# Mutating a minibinder against a DUF721 domain-containing protein

The target is a DUF721 domain-containing protein from an Ignavibacteriota bacterium.

Target sequence: MSKTARVARRNRPQSRPEPIGAALHDLARQLGITKKLSQYSVLASWDQIVGDRIAKVTQADRIENGILFVKTATAPWRTELTMRRLEIIDKINGAVGKKIVKDIRFR

Starting binder sequence: SSEAEERRERLYRAAEDFVGELRSLANSGDSNYSEDDIVEKFYHLMQWVFEVEREIEEEEAQQ

Folding the sequences together gives this model.
């Protein structure tokens, strides 16, 4: 029989369990989804980072090779957001705590 | 408090059970679930866990 299935019980006595955030991060690593999880967090954070007004006219689509693809509703928005690309990149990577996005392509 | 500790223990158990279900779905080859679906569900589990932790801390601070 394998040892206990509970993560908190494997570590220490009951006085102070491992922080759940660290345990979830370790589990994501064991499942082999850390990279995809980080990429998904970028897509999920887009609306929060750019705010409601921009979020309504954009949709973060996917990340390929460090390039974030974002659909835009109009050419004027595409132009404006492209001019602010480096600012947005810094906000995204800062929010997720990793340098995941190298560039953004607005379409 | 022991109430907060009980809530955290329930949270850990629910999170562990949820992850177990995700692993089972991934291993079954169910056509309705993909690795991207598992990643999305895992992300939302993490957000839920952080939300509950924040609520517990808020309640303790208002004591």
């Amino acid at each position: 029989m394998s040892k206990t299935a509970r993560v908190a019980r494997r570590n220490r006595p009951q006085s102070r369990p491992e922080p759940i955030g660290a345990a979830l991060h370790d589990l994501a690593r064991q499942l082999g989804i850390t990279k995809k999880l980080s990429q998904y967090s970028v897509l999920a954070s887009w609306d929060q980072i750019v705010g409601d007004r921009i979020a309504k006219v954009t949709q973060a689509d996917r990340i390929e090779n460090g390039i974030l693809f974002v659909k835009t509703a109009t050419a004027p928005w595409r132009t404006e957001l492209t001019m602010r690309r480096l600012e947005i990149i810094d906000k995204i990577n800062g929010a997720v705590g990793k340098k995941i996005v190298k560039d953004i392509r607005f379409r | 408090s022991s109430e907060a500790e009980e809530r955290r223990e329930r949270l850990y158990r629910a999170a562990e059970d949820f992850v177990g279900e995700l692993r089972s779905l991934a291993n079954s080859g169910d056509s309705n679930y993909s690795e991207d679906d598992i990643v999305e569900k895992f992300y939302h589990l993490m957000q839920w866990v952080f939300e509950v932790e924040r609520e517990i801390e808020e309640e303790e601070a208002q004591q």

All structures and binding outcomes here are computed predictions, with no measurements behind them.

## Step 1: Phe42Asp and Leu45Ala

Both mutations fall in the binder's second helix. Phe42 nestles among target Leu24, Leu27, Ala28, Leu31, Ile33 and Leu37, while Leu45 only grazes target Leu24.

Predicted binding is greatly reduced, so the starting sequence remains the working design. The variant cannot be placed reliably on the target. Burying a charged aspartate among nonpolar side chains is probably costly, though the shorter alanine may contribute.

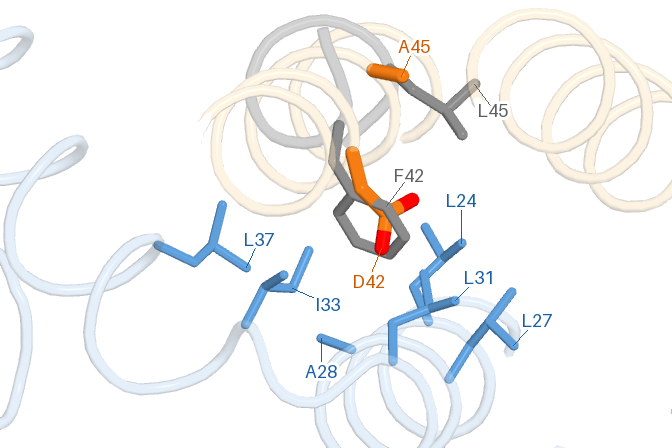
Phe42Asp and Leu45Ala laid onto the earlier pose, with old side chains gray, new ones orange and target residues, including Leu24 and Leu37, blue. Each close-up shows one of several predicted models, with close polar atoms joined by dashes; some don't hold up in repeat predictions, and the text doesn't count them.

## Step 2: Asp36Trp and Met46Phe

On the same helix, binder Asp36 forms a salt bridge with target Lys36, and binder Met46 rests against target Leu24. Both become aromatic.

The variant ranks worse and is dropped. Its position on the target is uncertain. Tryptophan cannot preserve the charge pairing, and a rigid ring may fit less easily than flexible methionine.

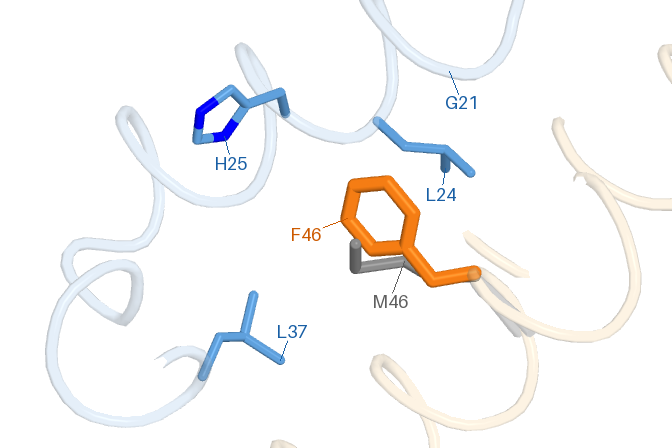
Met46Phe beside target Gly21, Leu24, His25 and Leu37.

## Step 3: Glu9Lys and Glu40Gln

Glu9, in the binder's first helix, has no lasting contact with the target. Glu40, in the second, lies against target Tyr40.

Predicted binding is essentially unchanged, and neither mutation is kept. Gln40 still meets the target's tyrosine, suggesting that this contact does not need a negative charge.

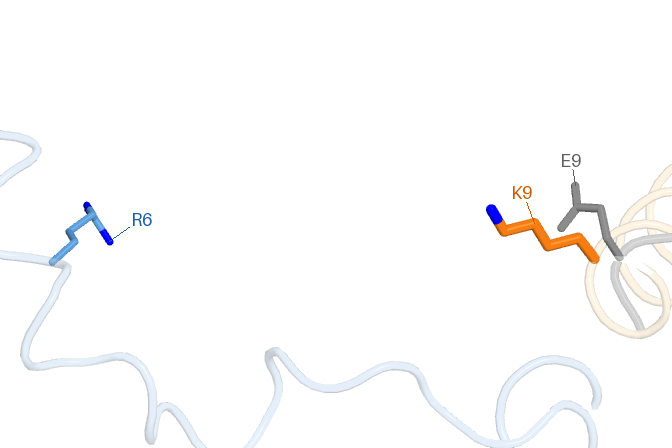
Glu9Lys shown with target Arg6.

## Step 4: Val39Met and Phe42Tyr

Binder Val39, which sits among target Ile33, Lys36, Leu37 and Tyr40, is lengthened. Binder Phe42, in the adjoining leucine-rich patch, gains a hydroxyl.

This variant is expected to be a much weaker binder and is set aside. No dependable bound arrangement emerges. Methionine may crowd its neighbors, or the hydroxyl may be buried without a hydrogen-bond partner.

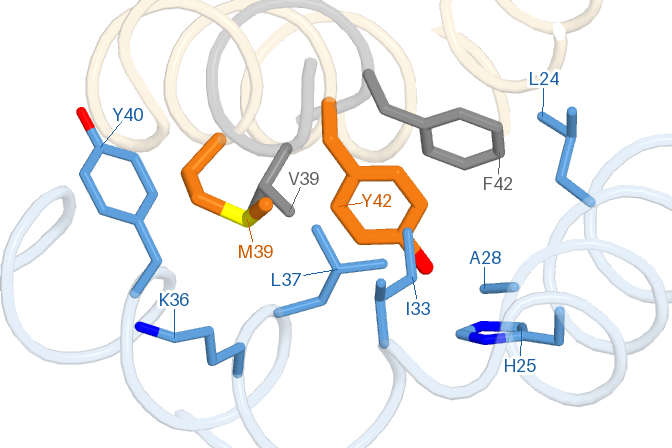
Val39Met and Phe42Tyr among target residues including Leu24, Ile33, Leu37 and Tyr40.

## Step 5: Phe42Trp and Met46Phe

Binder Phe42 and Met46 lie a helical turn apart, and both touch target Leu24. Each receives a bulkier side chain.

The predicted effect is strongly negative, and the working design stands. The modelled complex is too uncertain to show new contacts. Met46Phe also appears in the milder loss of step 2, hinting that tryptophan is too large for position 42.

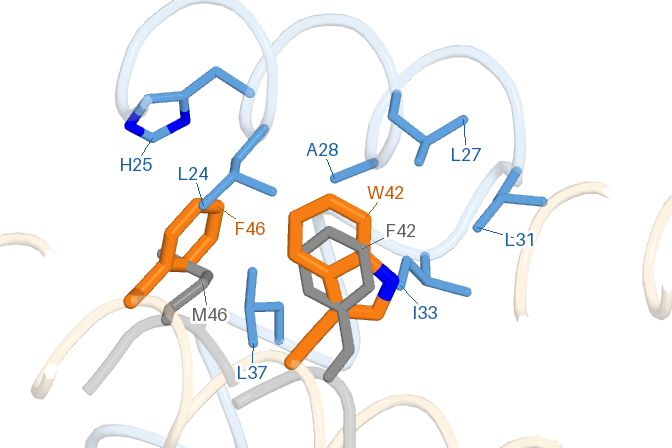
Phe42Trp and Met46Phe against the target patch around Leu24, Ala28 and Leu37.

## Step 6: Glu16Leu and Glu40Asn

Glu16, on the binder's first helix, lacks a steady target partner, whereas binder Glu40 touches target Tyr40.

The pair ranks worse and is discarded, with no trustworthy placement to explain why. Since glutamine is tolerated at position 40, the shorter reach or poorer helix propensity of asparagine may matter, but Leu16 could also be responsible.

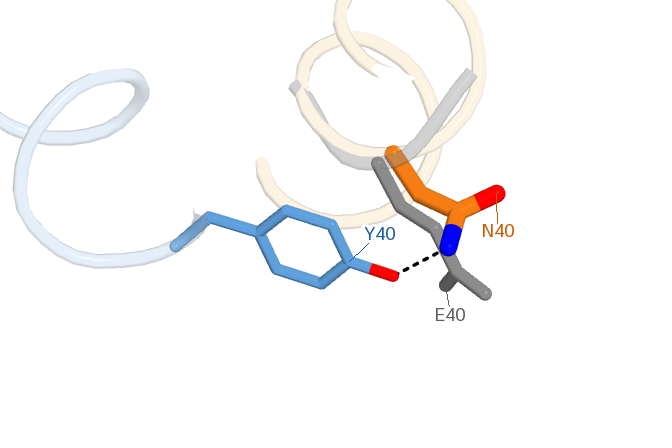
Glu40Asn next to target Tyr40.

## Step 7: Tyr12Leu and His44Asn

Tyr12, on the binder's first helix, touches target Ile20 and hydrogen-bonds to the backbone of target loop residues Glu18 and Ile20. His44, on the second, hydrogen-bonds to target Tyr40.

Predicted binding is reduced, so both original residues stay. The new contacts are unresolved. A leucine side chain cannot form hydrogen bonds, and asparagine may not reach the histidine's partner.

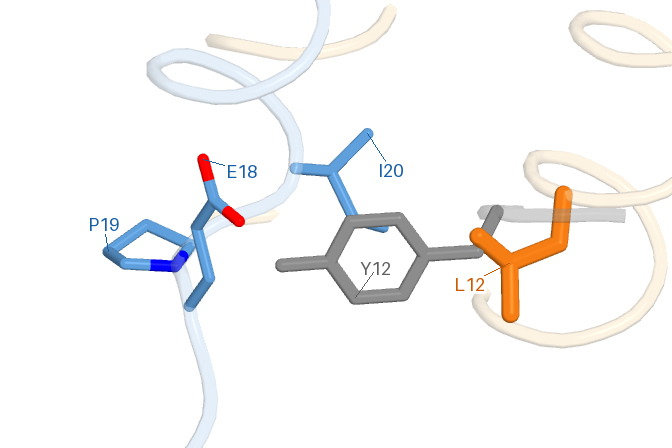
Tyr12Leu beside target Glu18, Pro19 and Ile20.

## Step 8: Glu16Ala and Gln62Ala

Alanine replaces binder Glu16 and, near the C-terminus, Gln62. Neither residue engages the target consistently.

The variant ranks about the same and is not adopted. The alanines make no steady contact either, so the original side chains appear dispensable.

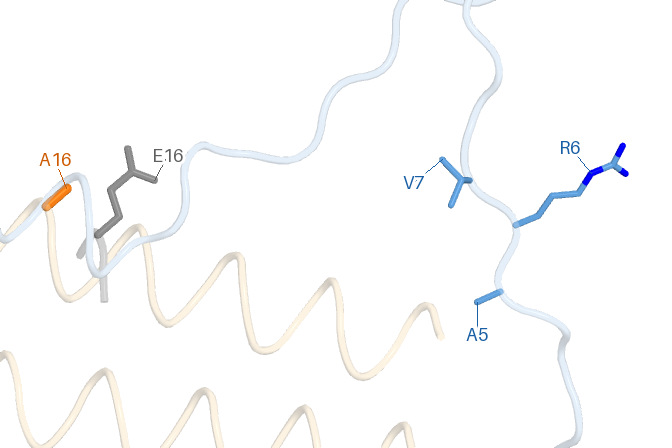
Glu16Ala shown with target Ala5, Arg6 and Val7.

## Step 9: Glu35Pro and Phe42Ile

Binder Glu35 leans on target Ile33 and Lys36, forming a salt bridge with the lysine. Binder Phe42 occupies the leucine-rich patch.

A weaker binder is predicted, and the working design is retained. No clear binding mode is found. Proline removes a charge partner, while β-branched isoleucine may fit the patch poorly despite being nonpolar.

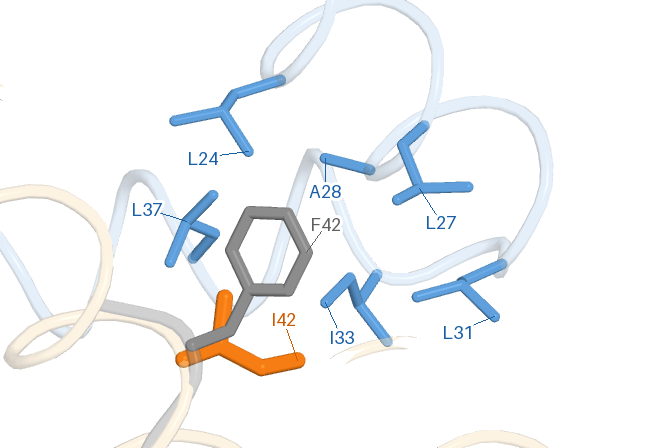
Phe42Ile laid onto the earlier pose, near target Leu24, Leu27, Leu31 and Leu37.

## Step 10: Glu35Arg and Asp36Tyr

Binder Glu35 and Asp36 both pair with target Lys36. These mutations remove the acidic groups together.

The predicted effect is negative, and the acids are kept. Although the variant's geometry is unreliable, its chemistry suggests a cause: neither replacement can form a salt bridge with lysine, and arginine may repel it.

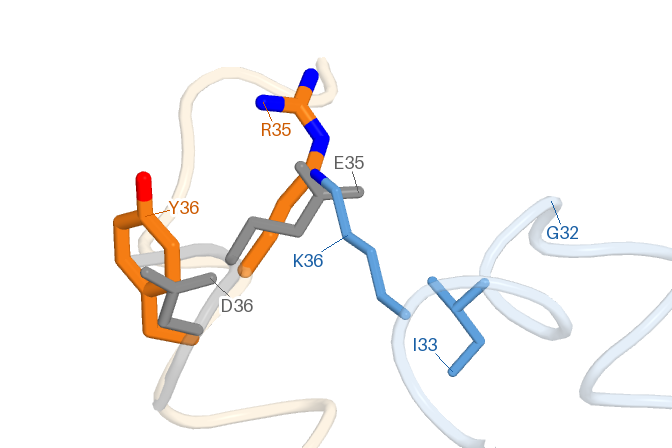
Glu35Arg and Asp36Tyr near target Gly32, Ile33 and Lys36.

## Step 11: Leu45Phe and Glu53Ser

Along the binder's second helix, Leu45 only brushes target Leu24, and Glu53 scarcely reaches target Ile20.

Predicted binding is improved, and this variant becomes the working design. Phe45 now sits against target Leu24, while Ser53 has no stable contact. The larger ring plausibly fills a gap, although removing a charge near the target's isoleucine may also help.

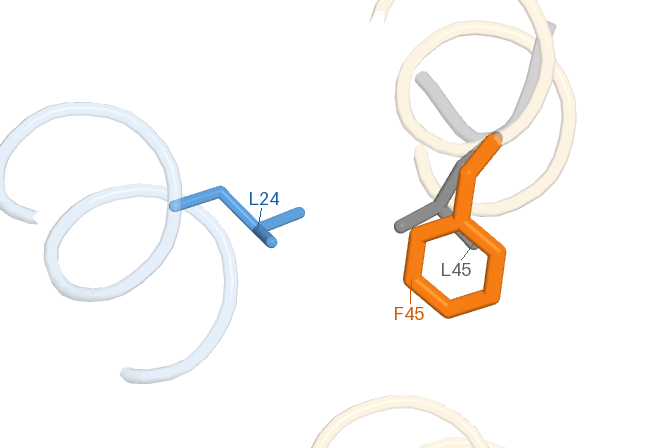
Leu45Phe beside target Leu24.

## Step 12: Ala15Ile and Glu40Arg

Ala15, on the binder's first helix, contacts target Ile20. Binder Glu40 still rests on target Tyr40.

The variant ranks better, and both mutations join the working design. Each new side chain keeps the old partner, and binder His44 gains close packing with target Tyr40. Isoleucine may bury more nonpolar surface, and arginine can interact favorably with an aromatic ring, but their contributions cannot be separated.

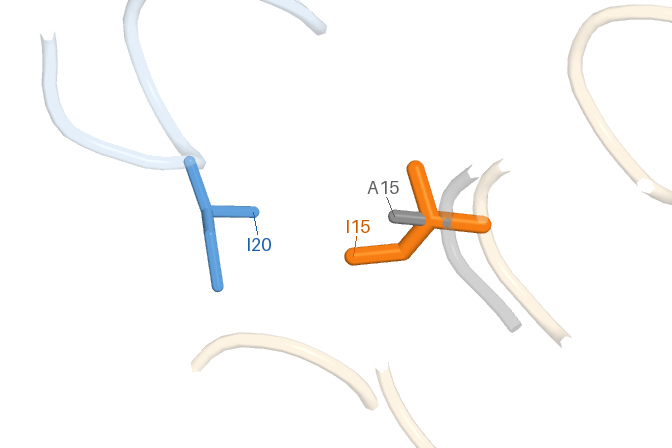
Ala15Ile beside target Ile20.

## Step 13: Arg40Tyr and Tyr43Met

Binder Arg40 touches target Tyr40. One turn along, binder Tyr43 lies across target Tyr40, Ser41 and Ala44 and hydrogen-bonds to target Ser45.

Predicted binding is sharply reduced, and the pair is rejected. The variant has no convincing docked position. Methionine lacks the ring and hydroxyl of Tyr43, a likely cost, though exchanging arginine for a ring may add to it.

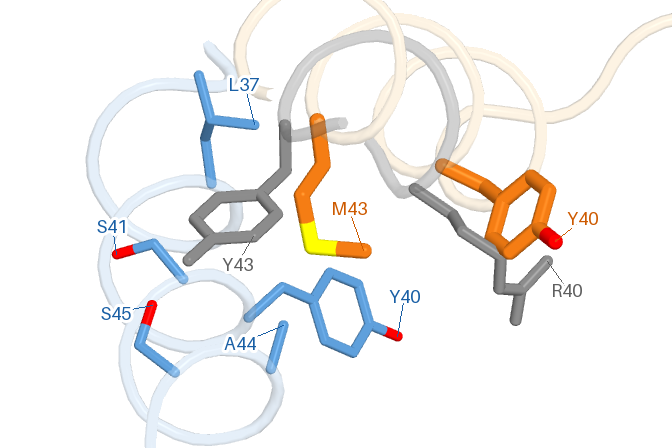
Arg40Tyr and Tyr43Met with target Leu37, Tyr40, Ser41, Ala44 and Ser45.

## Step 14: Arg23Lys and Val49Leu

Arg23, on the binder's first helix, runs along target Leu27 and hydrogen-bonds to target Gln30. Val49, on the second, meets target Ile20 and Leu24.

This conservative pair ranks worse and is not carried forward. Lys23 only skims the arginine's partners, Leu49 keeps those of valine, and binder His44 loses its packing against target Tyr40. The loosened contact at position 23 is a plausible cause.

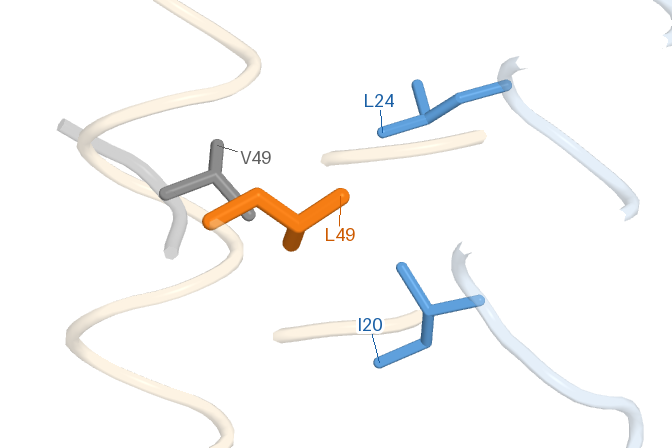
Val49Leu near target Ile20 and Leu24.

## Step 15: Met46Ile and Val49Asn

Binder Met46 and Val49 both cover target Leu24, and the valine also reaches target Ile20.

The result is expected to be a far weaker binder, so the working design stays. Ile46 still touches target Leu24, but Asn49 retains only target Ile20. A polar amide probably suits this greasy surface poorly, and branching at position 46 may cost something too.

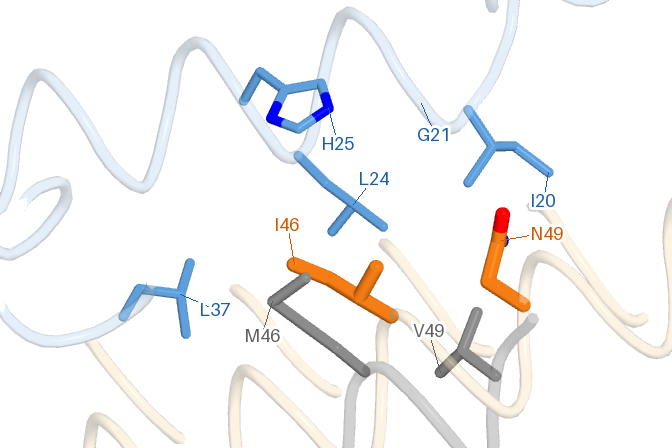
Met46Ile and Val49Asn facing target residues including Ile20, Leu24 and His25.

## Step 16: Arg23Leu and Arg40Leu

Leucine replaces binder Arg23, which engages target Leu27 and Gln30, and binder Arg40, which contacts target Tyr40.

The predicted effect is negative, and both arginines remain. The leucines preserve contact with target Leu27 and Tyr40, but the hydrogen bond to target Gln30 disappears, as does the packing of binder His44. The same losses occur in step 14, suggesting that one or both matter.

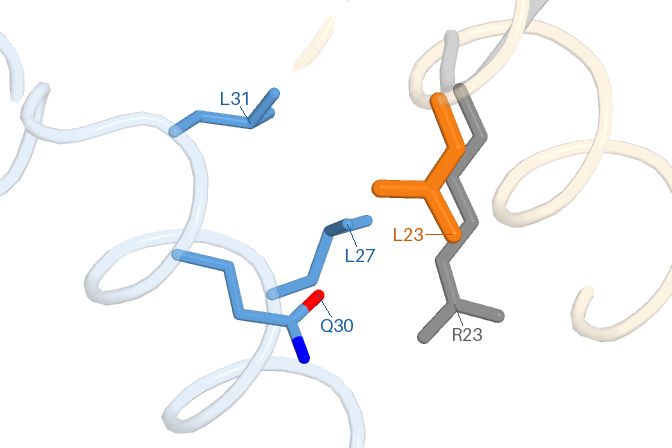
Arg23Leu beside target Leu27, Gln30 and Leu31.

## Step 17: Glu3Ala and Phe42Leu

Glu3, near the binder's N-terminus, has no regular target contact. Binder Phe42 spans the nonpolar patch from target Leu24 to Leu37.

Predicted binding is improved, making this the working design. Ala3 remains unengaged, and Leu42 touches only target Leu24, Ala28 and Leu37. Contacts from the binder's first helix rearrange: Ile15 trades target Ile20 for Leu24, Phe18 also reaches that leucine, and Ala26 replaces Leu22 against target Leu31. The smaller side chain may let the helices settle differently, though an effect of Glu3Ala is not excluded.

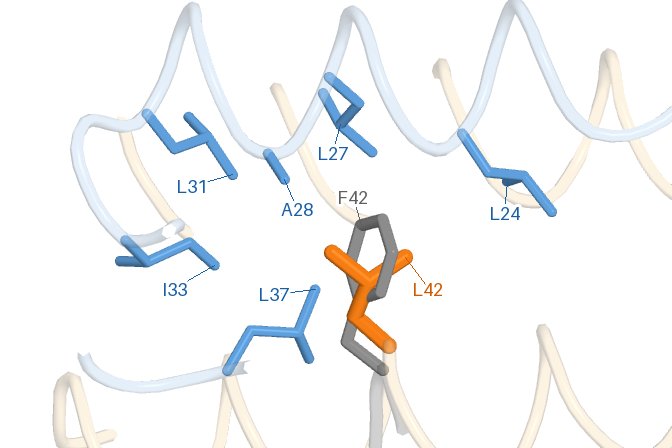
Phe42Leu among target Leu24, Leu27, Ala28, Leu31, Ile33 and Leu37.

## The design with Glu3Ala, Ala15Ile, Glu40Arg, Phe42Leu, Leu45Phe and Glu53Ser

The best design combines steps 11, 12 and 17. It ranks far better than the start, and its interface is predicted with confidence.

Final binder sequence: SSAAEERRERLYRAIEDFVGELRSLANSGDSNYSEDDIVRKLYHFMQWVFEVSREIEEEEAQQ

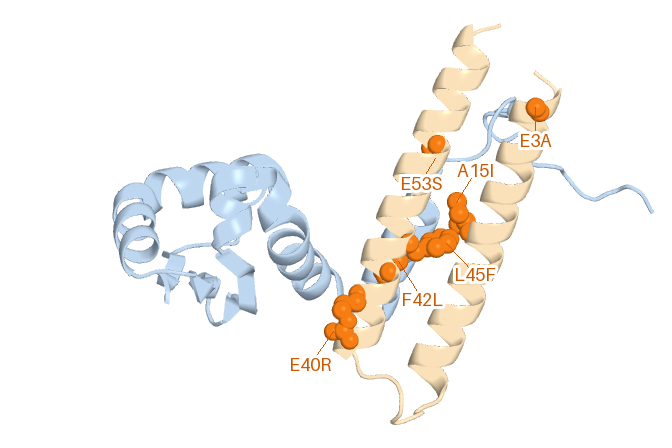
The final complex, with the target pale blue, the binder pale orange and side chains that differ from the start as orange spheres.

The predictions favor a closely fitted nonpolar face centered on target Leu24, supplied by binder Ile15, Phe18, Leu42, Phe45, Met46 and Val49. Improved variants carry larger side chains at binder positions 15 and 45 but a smaller one, leucine, at 42. Because the mutations come in pairs, each individual preference is an inference.

Around this core, the predictions favor side chains capable of polar interactions: acids at binder positions 35 and 36 for target Lys36, arginine at 23 for target Gln30, and tyrosine at 12 against the target loop carrying Ile20. Target Tyr40 is best served by binder Val39, Arg40, Tyr43 and His44.

The predictions argue against stripping away these surrounding groups, placing charged or polar residues at binder positions 42 and 49, and adding bulk or β-branching at 42 and 46.